Researcher: The site on microsporidian 60S ribosomal protein L23A mixes lysines and arginines with exposed aromatic and aliphatic side chains. How does a nanobody cover those greasy groups while accommodating the charges beside them?

The target sequence is: MDALKKNSGHSRNLVPKVPRNTPNDIILYALTTEKAARCMDQFNTLVFYVEKTSTKPEIKKAITELYGFKVKKVNTLINKHGKKAYVRFDEKDAALEIASRIGAI

The starting nanobody is: QVQLVESGGGLVQPGGSLRLSCAASGFTFSDSDDVVLGWFRQAPGQGLEAVAAIFVIVIDIYYADSVKGRFTISRDNSKNTLYLQMNSLRAEDTAVYYCAAFIESLYDPNDDREYWGQGTLVTVSS

In silico complex, binder last:
């Protein structure tokens, strides 16, 4: 039992063509419910559905790469429809600025 | 019938303290839905401003920058009550304070509801 048997066939010789978790593979879409609108307007927080296996560090990195704002905190929950992420920003009005860029407002 | 009732407002001198309470009925502070509980305020001629909020299911707390270090939001599930402890009060804290609950179904994110109290006046004045 050694590490070489984990890579049966020729897969260990391949260079991945595309990272599995690019920002667009992680961040699926923003919610625009009344509650989500309150979050962006009042709590400097955007609410997204994200790829179900994504982690808080991956979500934080993806949002920073997509929009250029420092993320203060990411919280997640899983429901019947997927993984929901609350993304709070450090900079004042960052959530509103991003929402305007992506057409969520 | 969901009802939110604020209490604890009044007249206080600058530097003083008040504790606001928001008693809920017809609704329990539970993890069955994605719930945000918050305190908001509106001064005469001003827009509505979020003061503090608890994001219940994700266990997170928000404070407006203007109140950080002075105000503390908390809740007591056994009394079904949300609190706002306001310390080091300033004249600019004068406003009507509202308790609110924003509830989103875990099964349908477009099925959301919001409930508001009637407000309690806080006046900070010498």
């Amino acid at each position: 039992m050694d590490a070489l048997k984990k890579n049966s066939g020729h897969s260990r010789n391949l260079v991945p063509k595309v990272p599995r978790n690019t920002p667009n593979d992680i961040i699926l879409y923003a919610l625009t419910t009344e509650k989500a609108a309150r979050c962006m307007d009042q709590f400097n927080t955007l609410v997204f559905y994200v790829e179900k296996t994504s982690t808080k560090p991956e979500i934080k990195k993806a949002i920073t790469e997509l929009y250029g704002f420092k993320v203060k905190k990411v919280n997640t929950l899983i429901n019947k429809h997927g993984k929901k992420a609350y993304v709070r920003f450090d900079e004042k009005d960052a959530a509103l600025e991003i929402a305007s860029r992506i057409g969520a407002i | 019938q969901v009802q939110l009732v604020e209490s604890g407002g009044g007249l206080v001198q600058p530097g003083g303290s008040l504790r606001l309470s928001c008693a809920a009925s017809g609704f329990t502070f539970s993890d069955s839905d994605d719930v945000v509980l918050g305190w908001f305020r509106q001064a005469p001629g001003q827009g509505l401003e979020a003061v503090a909020a608890i994001f219940v299911i994700v266990i997170d707390i928000y404070y407006a920058d203007s109140v950080k270090g002075r105000f503390t939001i908390s809740r007591d599930n056994s009394k079904n009550t949300l609190y706002l402890q306001m310390n080091s009060l300033r004249a600019e804290d004068t406003a009507v304070y509202y308790c609110a609950a924003f509830i989103e179904s875990l099964y349908d994110p477009n099925d959301d509801r919001e409930y508001w109290g009637q407000g309690t006046l806080v006046t900070v004045s010498s």

Modeller: In the starting model, CDR2 and part of the framework lie over the target's F43 and neighbouring strands, while CDR1 and CDR3 meet the helix carrying its K35. Numbering runs sequentially along each chain and follows no antibody scheme. Every structure here, and every gain, loss or lack of change, is computed rather than measured. Each variant is compared with the template, the best design so far.

Researcher: What does V58N do in CDR2?

Modeller: It is predicted to weaken binding greatly. The valine rests against target N75, L77 and Y86, and with asparagine the nanobody cannot be placed reliably. A polar amide probably suits the leucine and aromatic ring poorly.

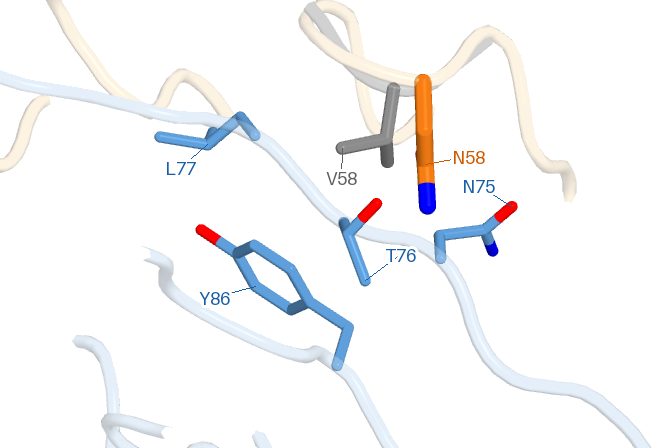
V58N is overlaid on the template's pose, with the old side chain in gray, the new one in orange and target N75, T76, L77 and Y86 in blue. Only one of the repeated predictions is pictured each time, with dashes for its possible hydrogen bonds; some don't hold up in repeat predictions, and the text doesn't count them.

Researcher: And V58A, at the same position?

Modeller: This too is predicted to weaken binding sharply, leaving no dependable pose. Alanine is nonpolar but has less reach toward target L77 and Y86. Together, the two variants suggest that this spot needs both bulk and hydrophobicity.

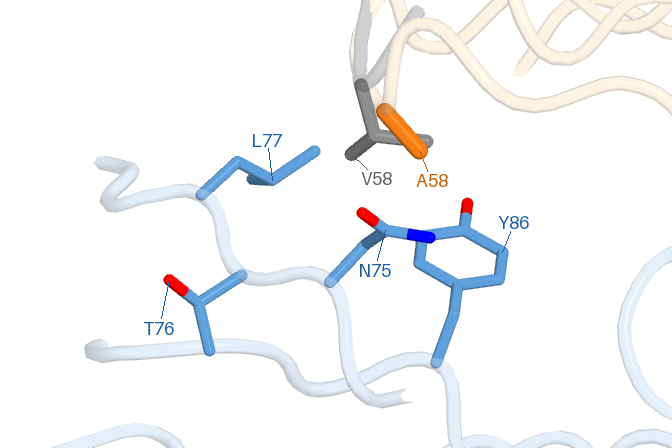
V58A is overlaid on the template's pose beside target N75, T76, L77 and Y86.

Researcher: How about I59N in CDR2 together with Y107D in CDR3?

Modeller: The pair is predicted to strengthen binding, and both mutations enter the template. Position 59 has no persistent target contact before or after. The tyrosine at 107 lies against target K80 and makes a backbone hydrogen bond to H81, whereas aspartate only grazes them. Binder D34 also stops packing against target Y86. These losses don't explain the gain. An acid may suit the basic surroundings, but neither mutation can be credited alone.

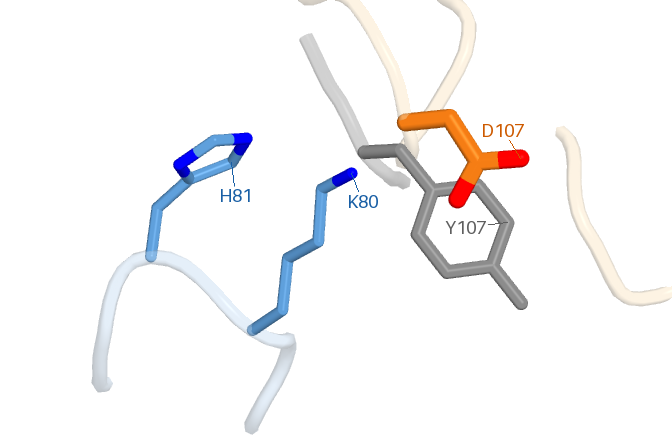
Y107D is shown with target K80 and H81.

Researcher: What happens with F55Y in CDR2 plus L106R in CDR3?

Modeller: Binding is predicted to weaken greatly. Binder F55 nestles among target C39, F43 and Y86, while binder L106 only brushes target L77, N79, K80 and H81. The variant has no trustworthy pose. A hydroxyl could be awkward in the hydrophobic patch, or arginine unwelcome near lysine, but the effects cannot be separated.

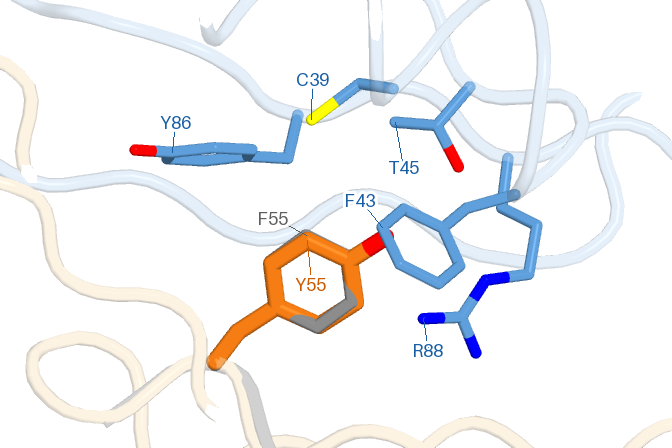
F55Y is overlaid on the template's pose among target C39, F43, T45, Y86 and R88.

Researcher: What about D34Y in CDR1?

Modeller: A large weakening of binding is predicted. The aspartate forms salt bridges with target K35 and K84 and a hydrogen bond with Y86. With tyrosine, the complex is too uncertain to read. The likely cause is that a bulky neutral ring cannot balance those lysines.

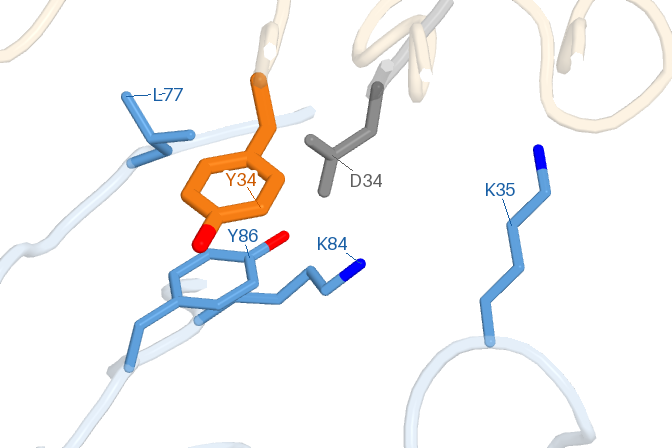
D34Y is shown with target K35, L77, K84 and Y86.

Researcher: Back in CDR2, what does F55T do?

Modeller: It is predicted to weaken binding severely. The phenyl ring that meets target C39, F43 and Y86 is gone, and no reliable arrangement emerges. This mutation stands alone, so it points to position 55 itself. Threonine is probably too small and polar to cover the patch.

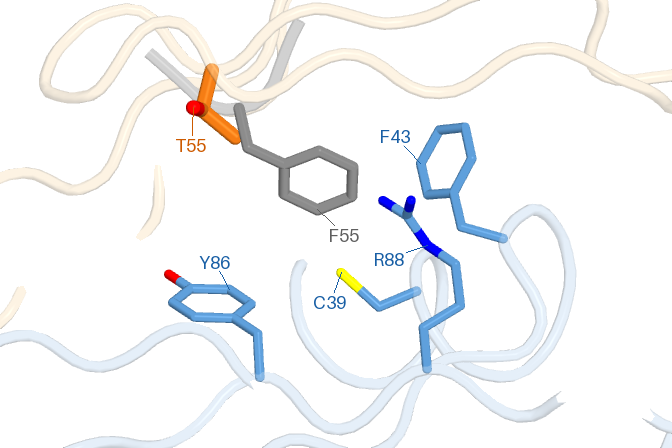
F55T is overlaid on the template's pose near target C39, F43, Y86 and R88.

Researcher: And D34G in CDR1?

Modeller: Predicted binding is again far weaker. Glycine offers no side chain to target K35, K84 or Y86, and the nanobody's placement becomes uncertain. Since both a large and a tiny neutral residue fare badly, the missing carboxylate is the likely common cause.

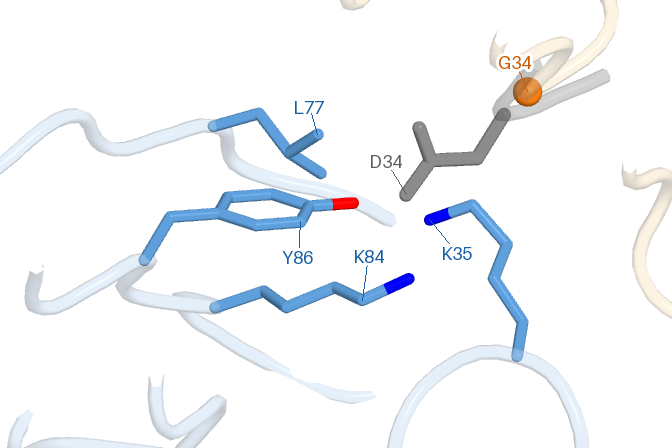
D34G is overlaid on the template's pose beside target K35, L77, K84 and Y86.

Researcher: How does Y62F fare in CDR2?

Modeller: It leaves predicted binding about unchanged, so the template keeps tyrosine. That residue leans on target F43 and R88, and phenylalanine retains the F43 contact. The hydroxyl appears to contribute little.

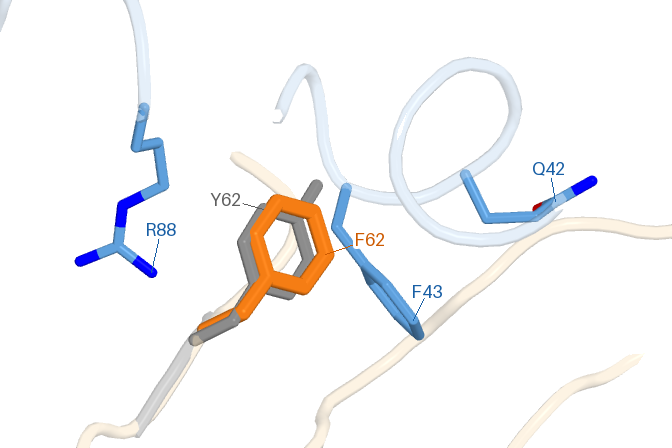
Y62F is shown with target Q42, F43 and R88.

Researcher: What about Y62Q?

Modeller: That is predicted to weaken binding. Glutamine keeps contact with target R88 but loses F43. Nearby, R88 loses its salbridge to binder D60 and its backbone hydrogen bond with binder I61. Given the phenylalanine result, an aromatic ring seems to be what matters, perhaps also steadying the neighbouring CDR2 residues.

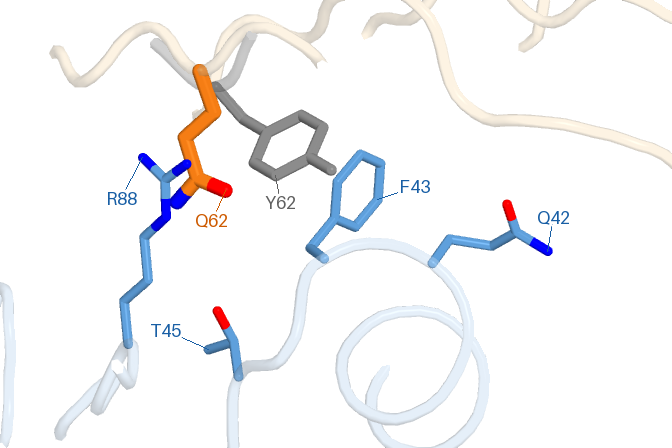
Y62Q is shown with target Q42, F43, T45 and R88.

Researcher: In CDR3, what does D112Q do?

Modeller: It is predicted to strengthen binding and is carried forward. The aspartate hydrogen bonds to the backbone of target E34 and K35, but sits near E34's negative charge. Glutamine keeps the bond to K35 and settles against target T33. Elsewhere, binder D34 regains its packing with target Y86, while binder V58 and Y62 lose theirs with target Y86 and R88, respectively. The gain plausibly comes from removing repulsion while preserving a hydrogen bond.

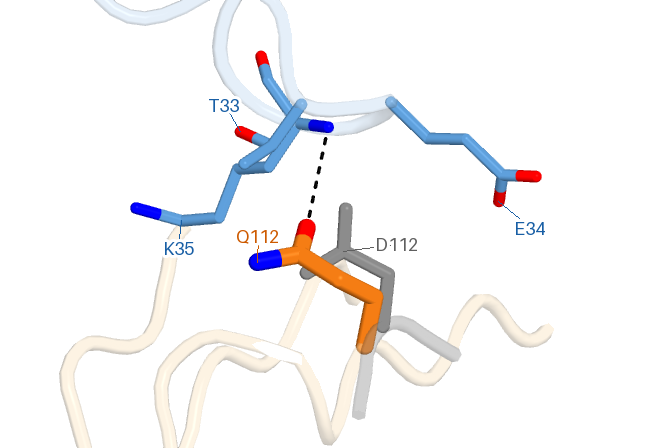
D112Q is shown with target T33, E34 and K35.

Researcher: And E114R, further along that loop?

Modeller: The charge reversal is predicted to weaken binding. Glutamate makes a salt bridge with target R38. Arginine pairs with target E34 instead, but brings positive charge close to R38, which may cost more than the new bridge returns. Packing against target Y86 also shifts from binder D34 to V58.

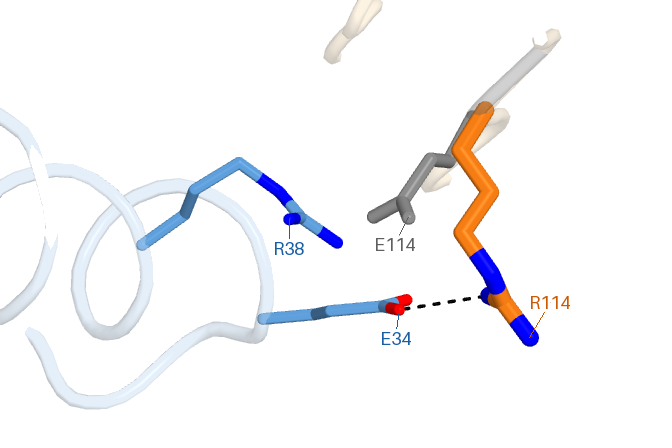
E114R is shown with target E34 and R38.

Researcher: What comes of combining F55E in CDR2 with E114Q in CDR3?

Modeller: Much weaker binding is predicted, with no credible pose. One mutation puts an acid where a ring meets target F43 and Y86, and the other removes the charge that pairs with target R38. The F55T result makes position 55 a reasonable suspect, though this variant cannot apportion the loss.

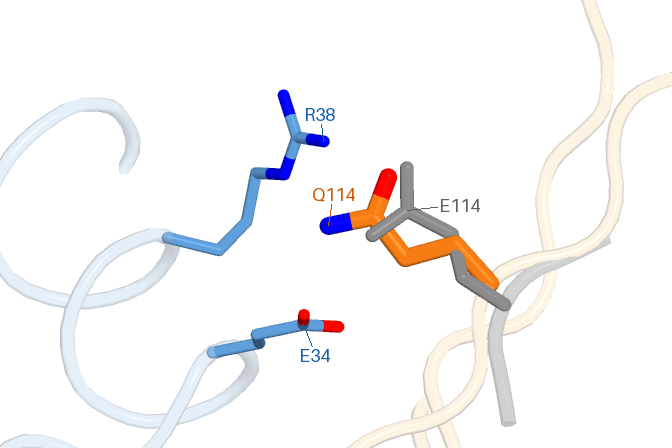
E114Q is overlaid on the template's pose beside target E34 and R38.

Researcher: How about D34E in CDR1?

Modeller: It is predicted to weaken binding. Glutamate preserves the salt bridges to target K35 and K84, the hydrogen bond to Y86 and the packing with L77 and Y86, and adds packing against K84. Binder P109 does lose touch with target H81, but the local contacts don't explain the decline. Perhaps the longer chain fits with some strain.

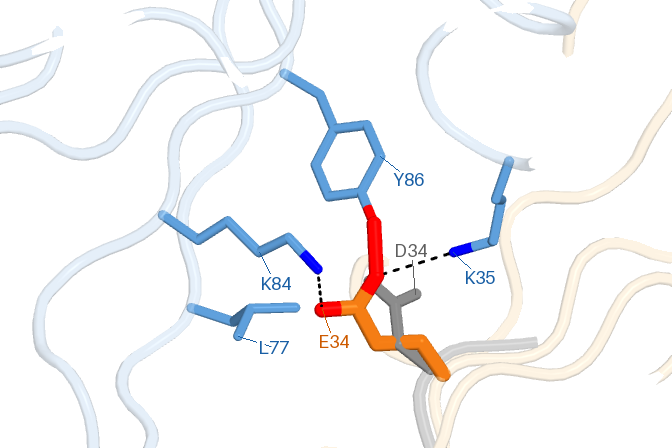
The binder's D34E is shown with target K35, L77, K84 and Y86.

Researcher: What does F102W do in CDR3?

Modeller: Binding is predicted to weaken. Either ring lies against target K35 and R38, but with tryptophan, binder Q112 loses its hydrogen bond to the K35 backbone. The larger ring may nudge the loop out of position.

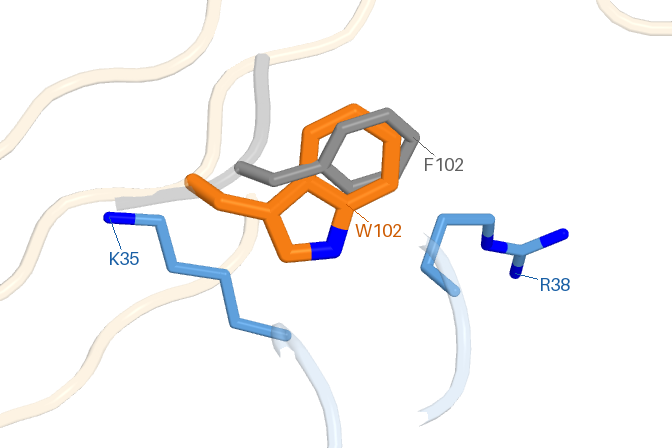
F102W is shown with target K35 and R38.

Researcher: And D60T in CDR2?

Modeller: This is predicted to weaken binding greatly. The aspartate forms salt bridges with target K73 and R88 and hydrogen bonds to N75. With threonine, no pose can be trusted, probably because a neutral hydroxyl cannot replace an acid between two positive groups.

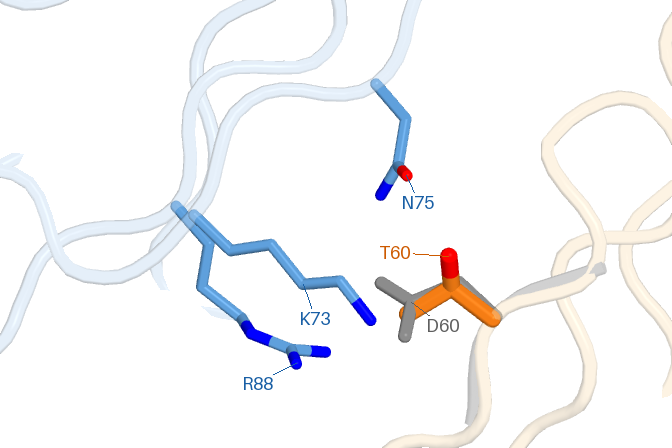
D60T is overlaid on the template's pose near target K73, N75 and R88.

Researcher: What about V36I in CDR1?

Modeller: It is predicted to strengthen binding and joins the template. Both side chains sit against target K35 and F43, and binder E104 now also packs against K35. The extra carbon may fill the space between the lysine's aliphatic stem and the aromatic ring more snugly.

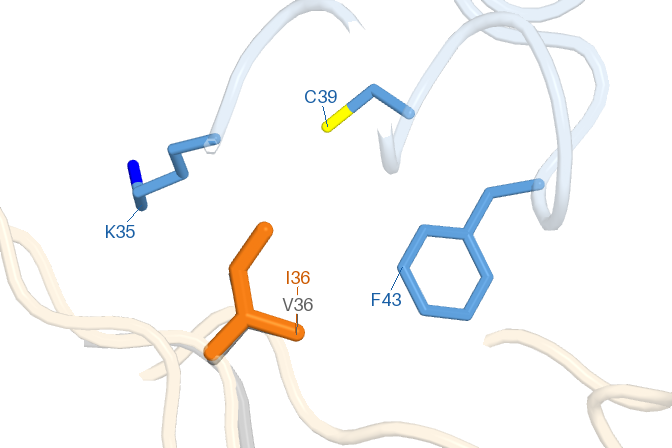
V36I is shown with target K35, C39 and F43.

Researcher: Which design comes out best overall?

Modeller: The one carrying V36I, I59N, Y107D and D112Q. It is predicted to bind far more strongly than the start, and its interface is modelled with confidence.

Its sequence is: QVQLVESGGGLVQPGGSLRLSCAASGFTFSDSDDVILGWFRQAPGQGLEAVAAIFVIVNDIYYADSVKGRFTISRDNSKNTLYLQMNSLRAEDTAVYYCAAFIESLDDPNDQREYWGQGTLVTVSS

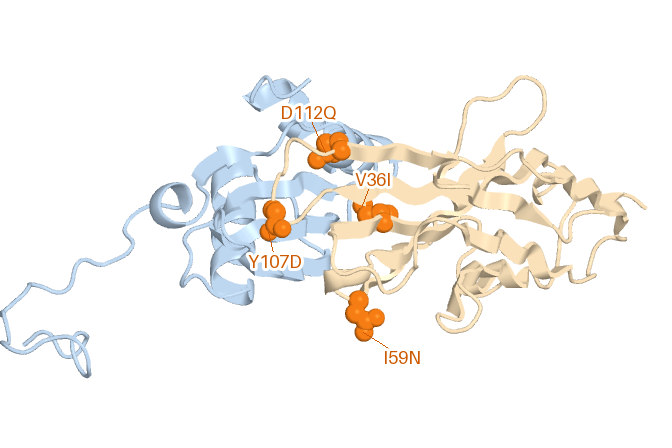
The whole final complex has the target in pale blue and the binder in pale orange, with side chains that differ from the start as orange spheres.

Researcher: So what does this target want from a binder?

Modeller: The predictions favor precisely placed acids around a closely fitted hydrophobic patch. Binder position 34 prefers aspartate between target K35 and K84, even over glutamate. Position 60 wants aspartate between target K73 and R88, and position 114 does better with glutamate than arginine opposite target R38. Negative charge is not favored everywhere, however: beside target E34, binder position 112 prefers neutral glutamine.

For packing, they favor phenylalanine at binder position 55 against target F43 and Y86, and valine at 58 against target L77. Isoleucine at 36 and either tyrosine or phenylalanine at 62 suit target F43, while phenylalanine at 102 suits target K35 and R38. They argue against neutralizing the binder's aspartates at 34 and 60, putting small or polar side chains at 55 and 58, removing the ring at 62, or enlarging it at 102.